# Mutating a nanobody against Cx9C motif-containing protein 4

The surface this nanobody covers is a patch of helices and neighbouring loops on mitochondrial Cx9C motif-containing protein 4 from a yeast. All structures and binding outcomes here are computed predictions, not assay measurements.

Target: MSDEINETCKPQACAIQNCLMKNGYNESKCSYYIDELYKCCKKFYESNGSSASSVCCPKFNLLQLKLKQRELGQIDANLIDTKHG

Starting nanobody: QVQLVESGGGSVQAGGSLRLSCAASGSISSIITMGWFRQAPGKEREGVAALNTGSGSTYYANSVKGRFTVSLDNAKNTVYLQMNSLKPEDTALYYCAASAAFGGLGLPSVFESYWGQGTQVTVSA

Predicted starting complex, target first:
């Protein structure tokens, strides 16, 4: 299967960059798009395991922290690693 | 570690041009996005231009679109900011930044970014 650079969640990452540029880098005006990226990356890791990577997603441990802080529902790392590992 | 070194700043009269350079060194193979930020006295730092190193996609602040161009020399690991039709409002300390992430350059709450020390641009009326 594919082993090239993974760009999963690219539309969400691009939307954040556009929002930041248009809003003077005011993160709080872009929180909707940031949360959409976190949700996309959550699905990415749930489907591919905690050792997967995408250039559009935070590393797994950072994503878990952000999901907790934003109350978006943390990933069960033991469950996904068992399924993919 | 990634190190970024800016150069090319200086003083110019309004309407003039400058070209900033930012040479990247160190663990640079993972850098996906590079760009330029600026901070004028008494103002917050703002994004000016950014470029994805693989795709070549570019992003610009509305205040500089059409006047500034960001580009990359991949062989030299150097990003440039060509600044034309400069205005006194462009006076600022200009910083180079880089990230291993595809988006969110300069947003440490989402992705880490590396920063240079800045180069001063001063535009006289």
């Amino acid at each position: 299967m594919s082993d090239e650079i993974n760009e999963t969640c690219k539309p969400q990452a691009c939307a954040i960059q556009n929002c930041l540029m248009k809003n003077g880098y005011n993160e709080s005006k872009c929180s909707y798009y940031i949360d959409e990226l976190y949700k996309c990356c959550k699905k990415f890791y749930e489907s591919n395991g905690s050792s997967a990577s995408s250039v559009c997603c935070p590393k797994f441990n950072l994503l878990q922290l952000k999901l907790k802080q934003r109350e978006l529902g943390q990933i069960d790392a033991n469950l996904i690693d068992t399924k993919h590992g | 570690q990634v190190q970024l070194v800016e150069s090319g700043g200086g003083s110019v009269q309004a309407g003039g041009s400058l070209r900033l350079s930012c040479a990247a060194s160190g663990s640079i193979s993972s850098i996906i996005t590079m760009g330029w930020f600026r901070q004028a006295p008494g103002k917050e730092r703002e994004g000016v231009a950014a470029l994805n190193t693989g795709s070549g996609s570019t992003y610009y602040a509305n205040s500089v679109k059409g006047r500034f161009t960001v580009s990359l020399d991949n062989a030299k690991n150097t990003v440039y900011l060509q600044m034309n039709s400069l205005k006194p409002e462009d006076t600022a300390l200009y910083y180079c930044a880089a990230s291993a992430a595809f988006g969110g350059l300069g947003l440490p709450s989402v992705f880490e970014s590396y920063w240079g020390q800045g180069t001063q641009v001063t535009v006289s009326a």

Numbering runs sequentially along each chain, without an antibody scheme. CDR3 makes most of the starting contacts, while nanobody F37 and Y59 rest against target Y25 and Q17. Mutations are always in the nanobody, and each variant is built on and compared with the template, the best design so far.

## G54N/S57T/A101S

What G54N/S57T/A101S does, basically, is reduce predicted binding. CDR2 residues G54 and S57 have no stable target contact, and A101 in CDR3 only grazes target V55. The variant cannot be placed reliably, so contacts don't explain the loss. The starting design stays as the template.

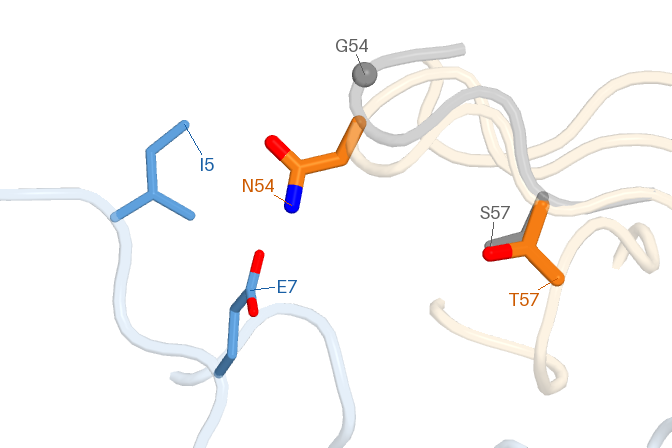
G54N and S57T laid onto the template's pose near target I5 and E7, with old side chains gray, new ones orange and target residues blue. The close-ups each come from a single predicted structure, whose polar contacts are dashed; the description keeps to bonds found in a majority of the models.

## I32F/V110L

For I32F/V110L, the interface is predicted to bind better. In CDR1, F32 keeps isoleucine's contact with target V55 and also reaches I5. In CDR3, L110 stays against target Y38 and trades I34 for K66. Larger hydrophobic side chains plausibly cover more surface, though neither mutation is tested alone. Both carry forward.

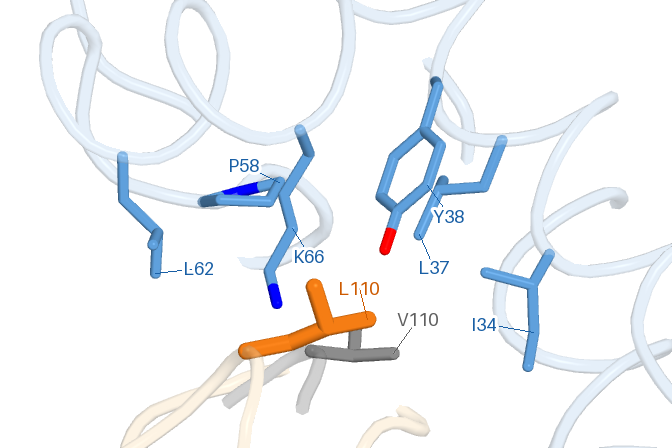
V110L among target I34, Y38 and K66.

## G104A/F111W

It seems from the prediction that G104A/F111W binds far less strongly than the template. In the template's CDR3, G104 brushes target Q17 and F111 lies against target C56, C57 and P58. Both mutations add bulk, but with no dependable pose the cause is unclear. The template stands.

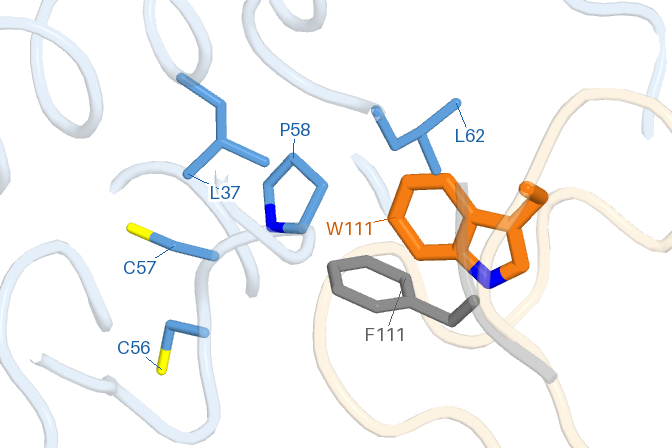
F111W beside target L37, C56, C57 and P58.

## F102L

With the template as the baseline, F102L raises predicted affinity. This CDR3 position keeps its backbone-to-backbone hydrogen bond with target V55 and its packing against K10, V55 and C56, while exchanging C14 for E7. The smaller, branched leucine may fit beside these target loops better than a flat ring. L102 joins the template.

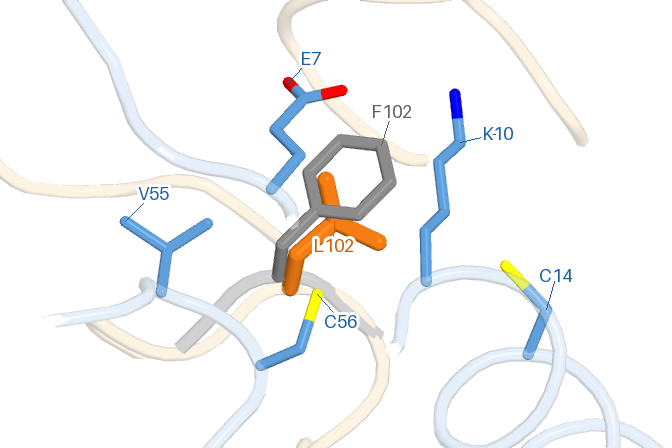
F102L with target E7, K10, C14, V55 and C56.

## L105Q/L110R

Modelling L105Q/L110R suggests far poorer binding. In the template's CDR3, the L105 backbone hydrogen-bonds to target Q17 and Y25, and L110 contacts target Y38 and K66. Arginine would bring a positive charge near that lysine, but repulsion is only a guess, since the pose is uncertain and two leucines change together. Neither mutation is kept.

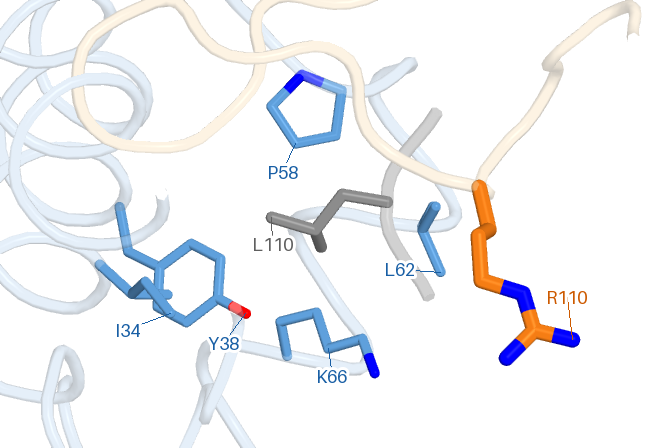
L110R laid onto the template's pose near target Y38 and K66.

## A101H/P108G/F111W

The net effect of A101H/P108G/F111W, all in CDR3, is to boost predicted binding. H101 settles against target V55, which alanine only skims. W111 covers the same target residues as phenylalanine (L37, C56, C57 and P58) with a broader ring. Position 108 makes no lasting contact either way, and nanobody L110 shifts from target K66 to L37.

F111W also appears in an earlier losing pair, so context seems to matter. Perhaps replacing proline with glycine lets the loop accommodate it. All three carry forward.

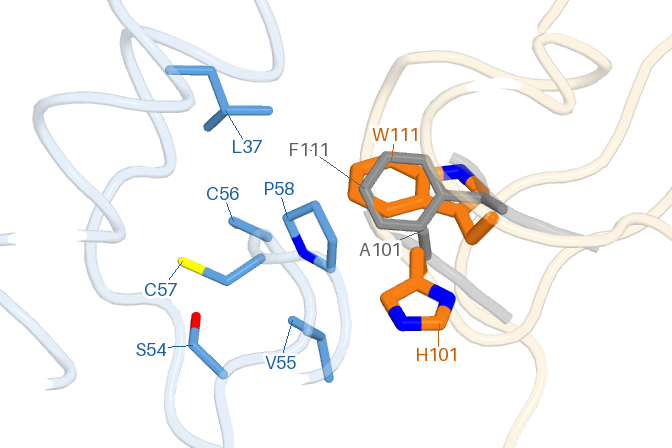
F111W and A101H with target L37, V55, C56, C57 and P58.

## N52L/G104A

For N52L/G104A, the modelled interface binds better. Position 52 in CDR2 stays peripheral, swapping a light touch on target K10 for one on C14. A104 keeps the backbone hydrogen bond that glycine makes to target Q17 in this template and adds packing against I16.

The extra methyl group may fill a small hydrophobic space, but G104A's earlier loss alongside F111W suggests any benefit depends on the surrounding sequence. Both mutations enter the template.

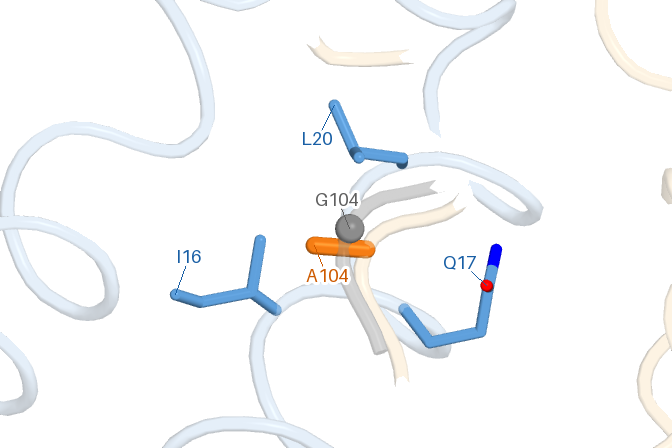
G104A beside target I16, Q17 and L20.

## F32Y/W111L

F32Y/W111L appears, as computed, to bind less strongly than the template. Y32 retains the contacts with target I5 and V55. L111, however, only skims target C57 and P58 and gives up L37 and C56, so leucine may be too small for this patch. Nearby, nanobody L110 moves from target L37 to P58, and nanobody S109 loses its hydrogen bond to target E27. The pair is dropped.

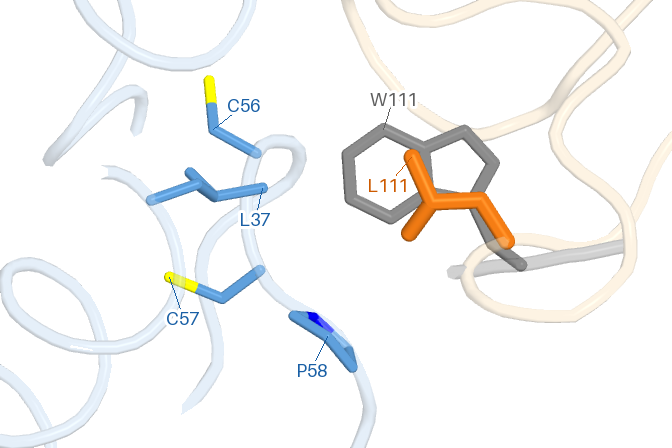
W111L facing target L37, C56, C57 and P58.

## F32D/L110V/W111F

Relative to the template, F32D/L110V/W111F lowers predicted affinity. D32 loses target I5 and hardly reaches V55, as might be expected of a short, charged side chain on a nonpolar surface. V110 keeps target Y38 but trades L37 for P58, while F111 preserves tryptophan's partners. Nanobody L107 also loses target L20, and the S109 hydrogen bond to target E27 disappears. No single mutation can be blamed, and none is kept.

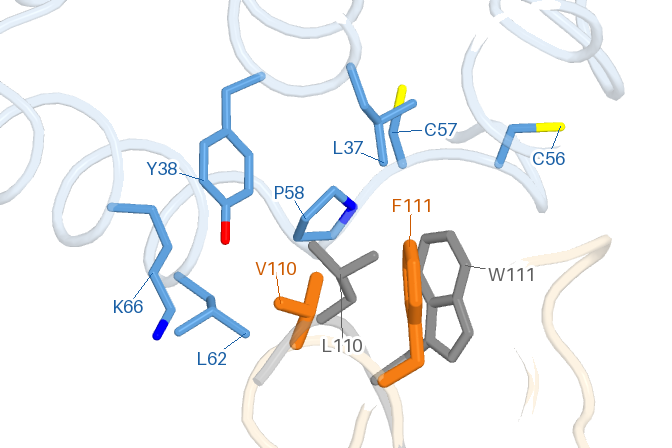
W111F and L110V with target L37, Y38, C56, C57 and P58.

## T33R/L52I

Evaluating T33R/L52I points to far poorer predicted binding. In CDR1, R33 turns a marginal contact with target Q17 into packing and a hydrogen bond, while I52 still just brushes target C14. Meanwhile, nanobody A104 and S109 lose their hydrogen bonds to target Q17 and E27, and nanobody L110 leaves target L37. Arginine may be competing with CDR3 for Q17. The template is unchanged.

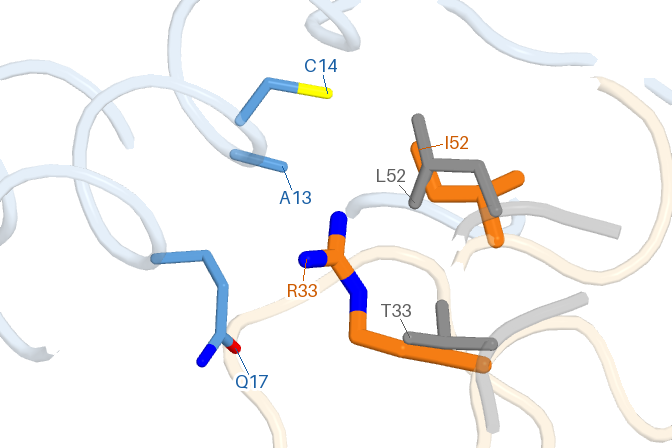
T33R and L52I near target A13, C14 and Q17.

## A50S/L105F

What A50S/L105F does is cut predicted binding sharply. In the template, A50 in CDR2 lightly touches target Q17 and M21, and L105 bonds to target Q17 and Y25 through its backbone. A bulky ring could disturb that backbone, but there is no trustworthy pose to check this against. Both are discarded.

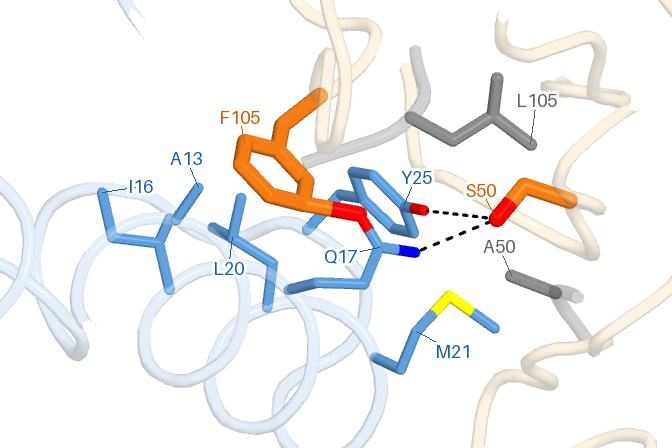
L105F and A50S with target Q17, M21 and Y25.

## L102F/L110V

For L102F/L110V, the interface is expected to bind far worse. Both mutations restore starting residues. F102 keeps the backbone bond to target V55 and the K10 contact, but its packing moves from E7, V55 and C56 to the helical A13, C14 and Q17. V110 holds target Y38 and loses L37.

New contacts from nanobody Y59 to target M21, and from the S109 backbone to target K66, evidently don't compensate. The template keeps both leucines.

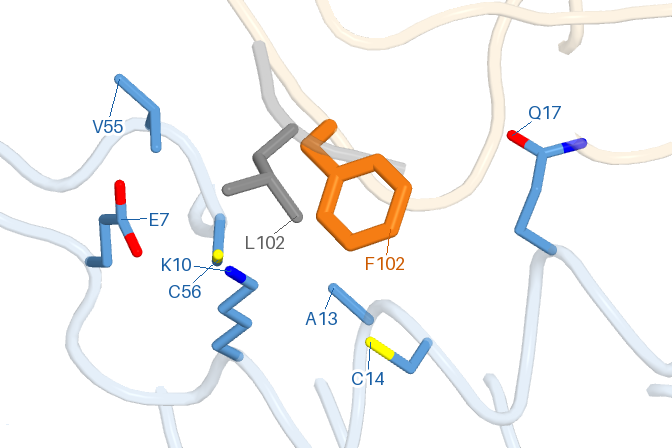
L102F among target E7, K10, A13, C14, Q17 and V55.

## L102M/L105W/W111F

It seems that L102M/L105W/W111F, as modelled, binds far less strongly than the template. It changes the CDR3 residues that meet target V55, the Q17/Y25 pair and the patch around P58, respectively. No convincing pose emerges, so their effects can't be separated, although this again accompanies a replacement of L105. Nothing carries forward.

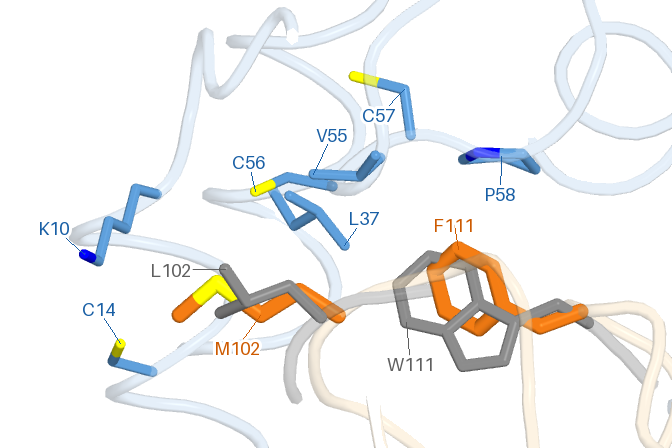
L102M and W111F with target K10, L37, V55 and P58.

## F32S/A50D

Against the template baseline, F32S/A50D greatly lowers computed affinity. D50 gains a hydrogen bond to target Q17 and closer contact with Q17 and M21, and nanobody Y59 also reaches M21. But S32 loses target I5 and most of its contact with V55, and nanobody L102 loses target E7. Removing the ring, partly burying a charge, or both could outweigh the gains. The template stays.

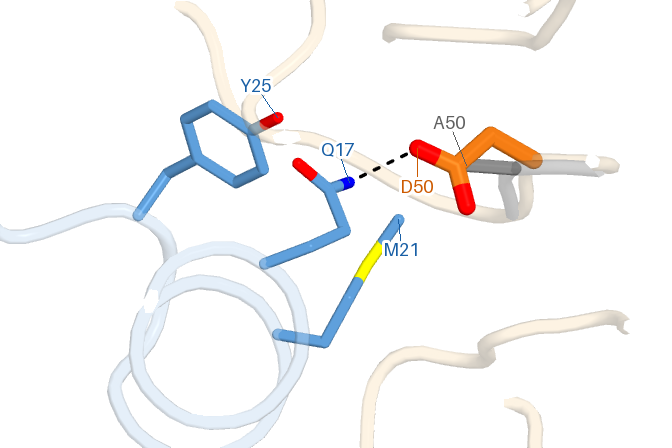
A50D beside target Q17, M21 and Y25.

## L107I/S109R

The prediction for L107I/S109R suggests much poorer binding. In CDR3, I107 keeps target L20 but swaps E27 and I34 for I16. Arginine might look like a salt-bridge partner for target E27, yet R109 loses serine's hydrogen bond and finds no stable contact. Nanobody H101, L102 and A104 also lose target V55, E7 and I16, respectively, hinting at a wider loop shift. Despite added contacts with target M21 and L62, the variant is set aside.

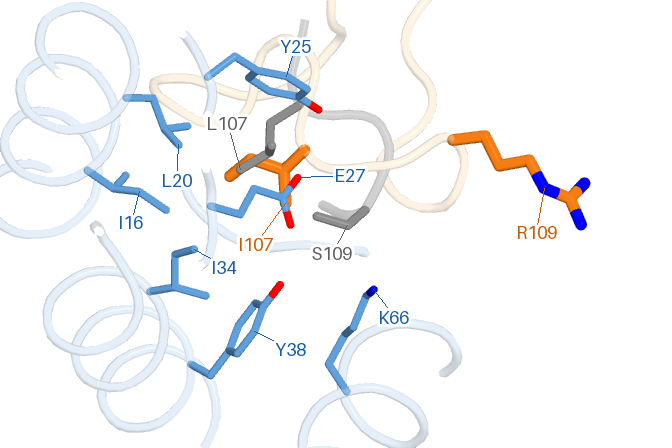
L107I and S109R near target I16, L20, E27 and I34.

## L102N

Basically, L102N causes a large drop in predicted binding. Asparagine still lies against target V55 and C56 but loses E7, K10 and the backbone hydrogen bond to V55, while nanobody Y59 gains target M21. Asparagine is close to leucine in size, so nonpolar character probably helps seat this stretch of backbone. L102 stays.

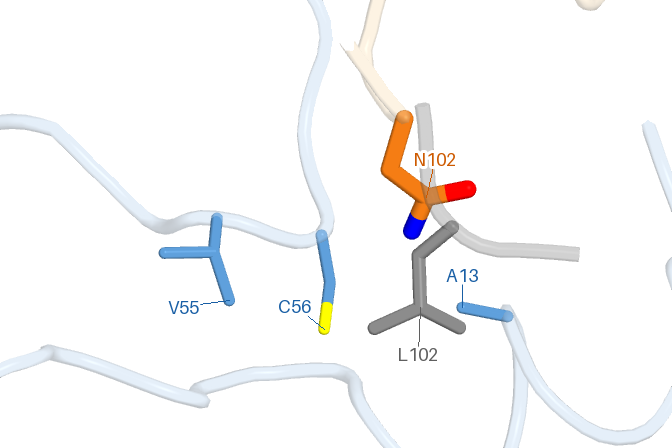
L102N with target A13, V55 and C56, the template laid onto the variant's pose.

## The resulting design

The best design overall is the template formed by N52L/G104A. It carries I32F/N52L/A101H/F102L/G104A/P108G/V110L/F111W, has a confidently modelled interface, and is predicted to bind far better than the start.

Final nanobody: QVQLVESGGGSVQAGGSLRLSCAASGSISSIFTMGWFRQAPGKEREGVAALLTGSGSTYYANSVKGRFTVSLDNAKNTVYLQMNSLKPEDTALYYCAASAHLGALGLGSLWESYWGQGTQVTVSA

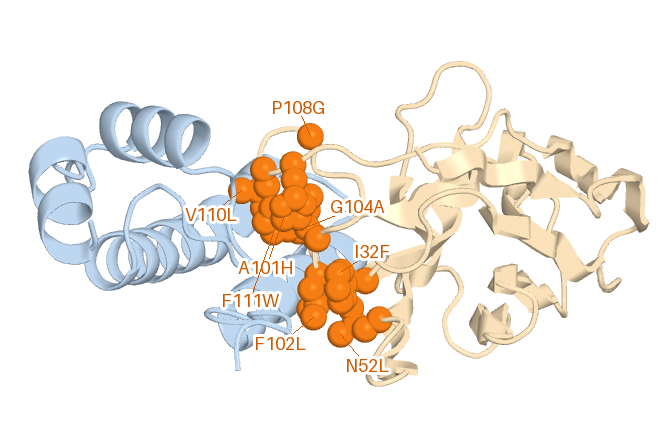
The final complex, with the target pale blue, the nanobody pale orange and side chains that differ from the start as orange spheres.

## What this target wants from a binder

The predictions favor a CDR3 that combines fitted hydrophobic side chains with backbone hydrogen bonds. The clearest preference is leucine at nanobody position 102, against target V55 and C56, where it beats phenylalanine and asparagine in single mutations.

The other preferences come from combined mutations. They favor phenylalanine at 32 over target I5 and V55, histidine at 101 on V55, leucine at 110 against L37 and Y38, and a large aromatic at 111 over L37 and C56 to P58. They also favor keeping nanobody A104, L105, L107 and S109, which together engage target I16, Q17, L20, Y25 and E27.

They disfavor small polar residues at 32, replacing L105, and arginine at 33, 109 or 110. Be wary of adding side-chain hydrogen bonds to target Q17: both variants that gain one lose contacts elsewhere and are predicted to bind far worse.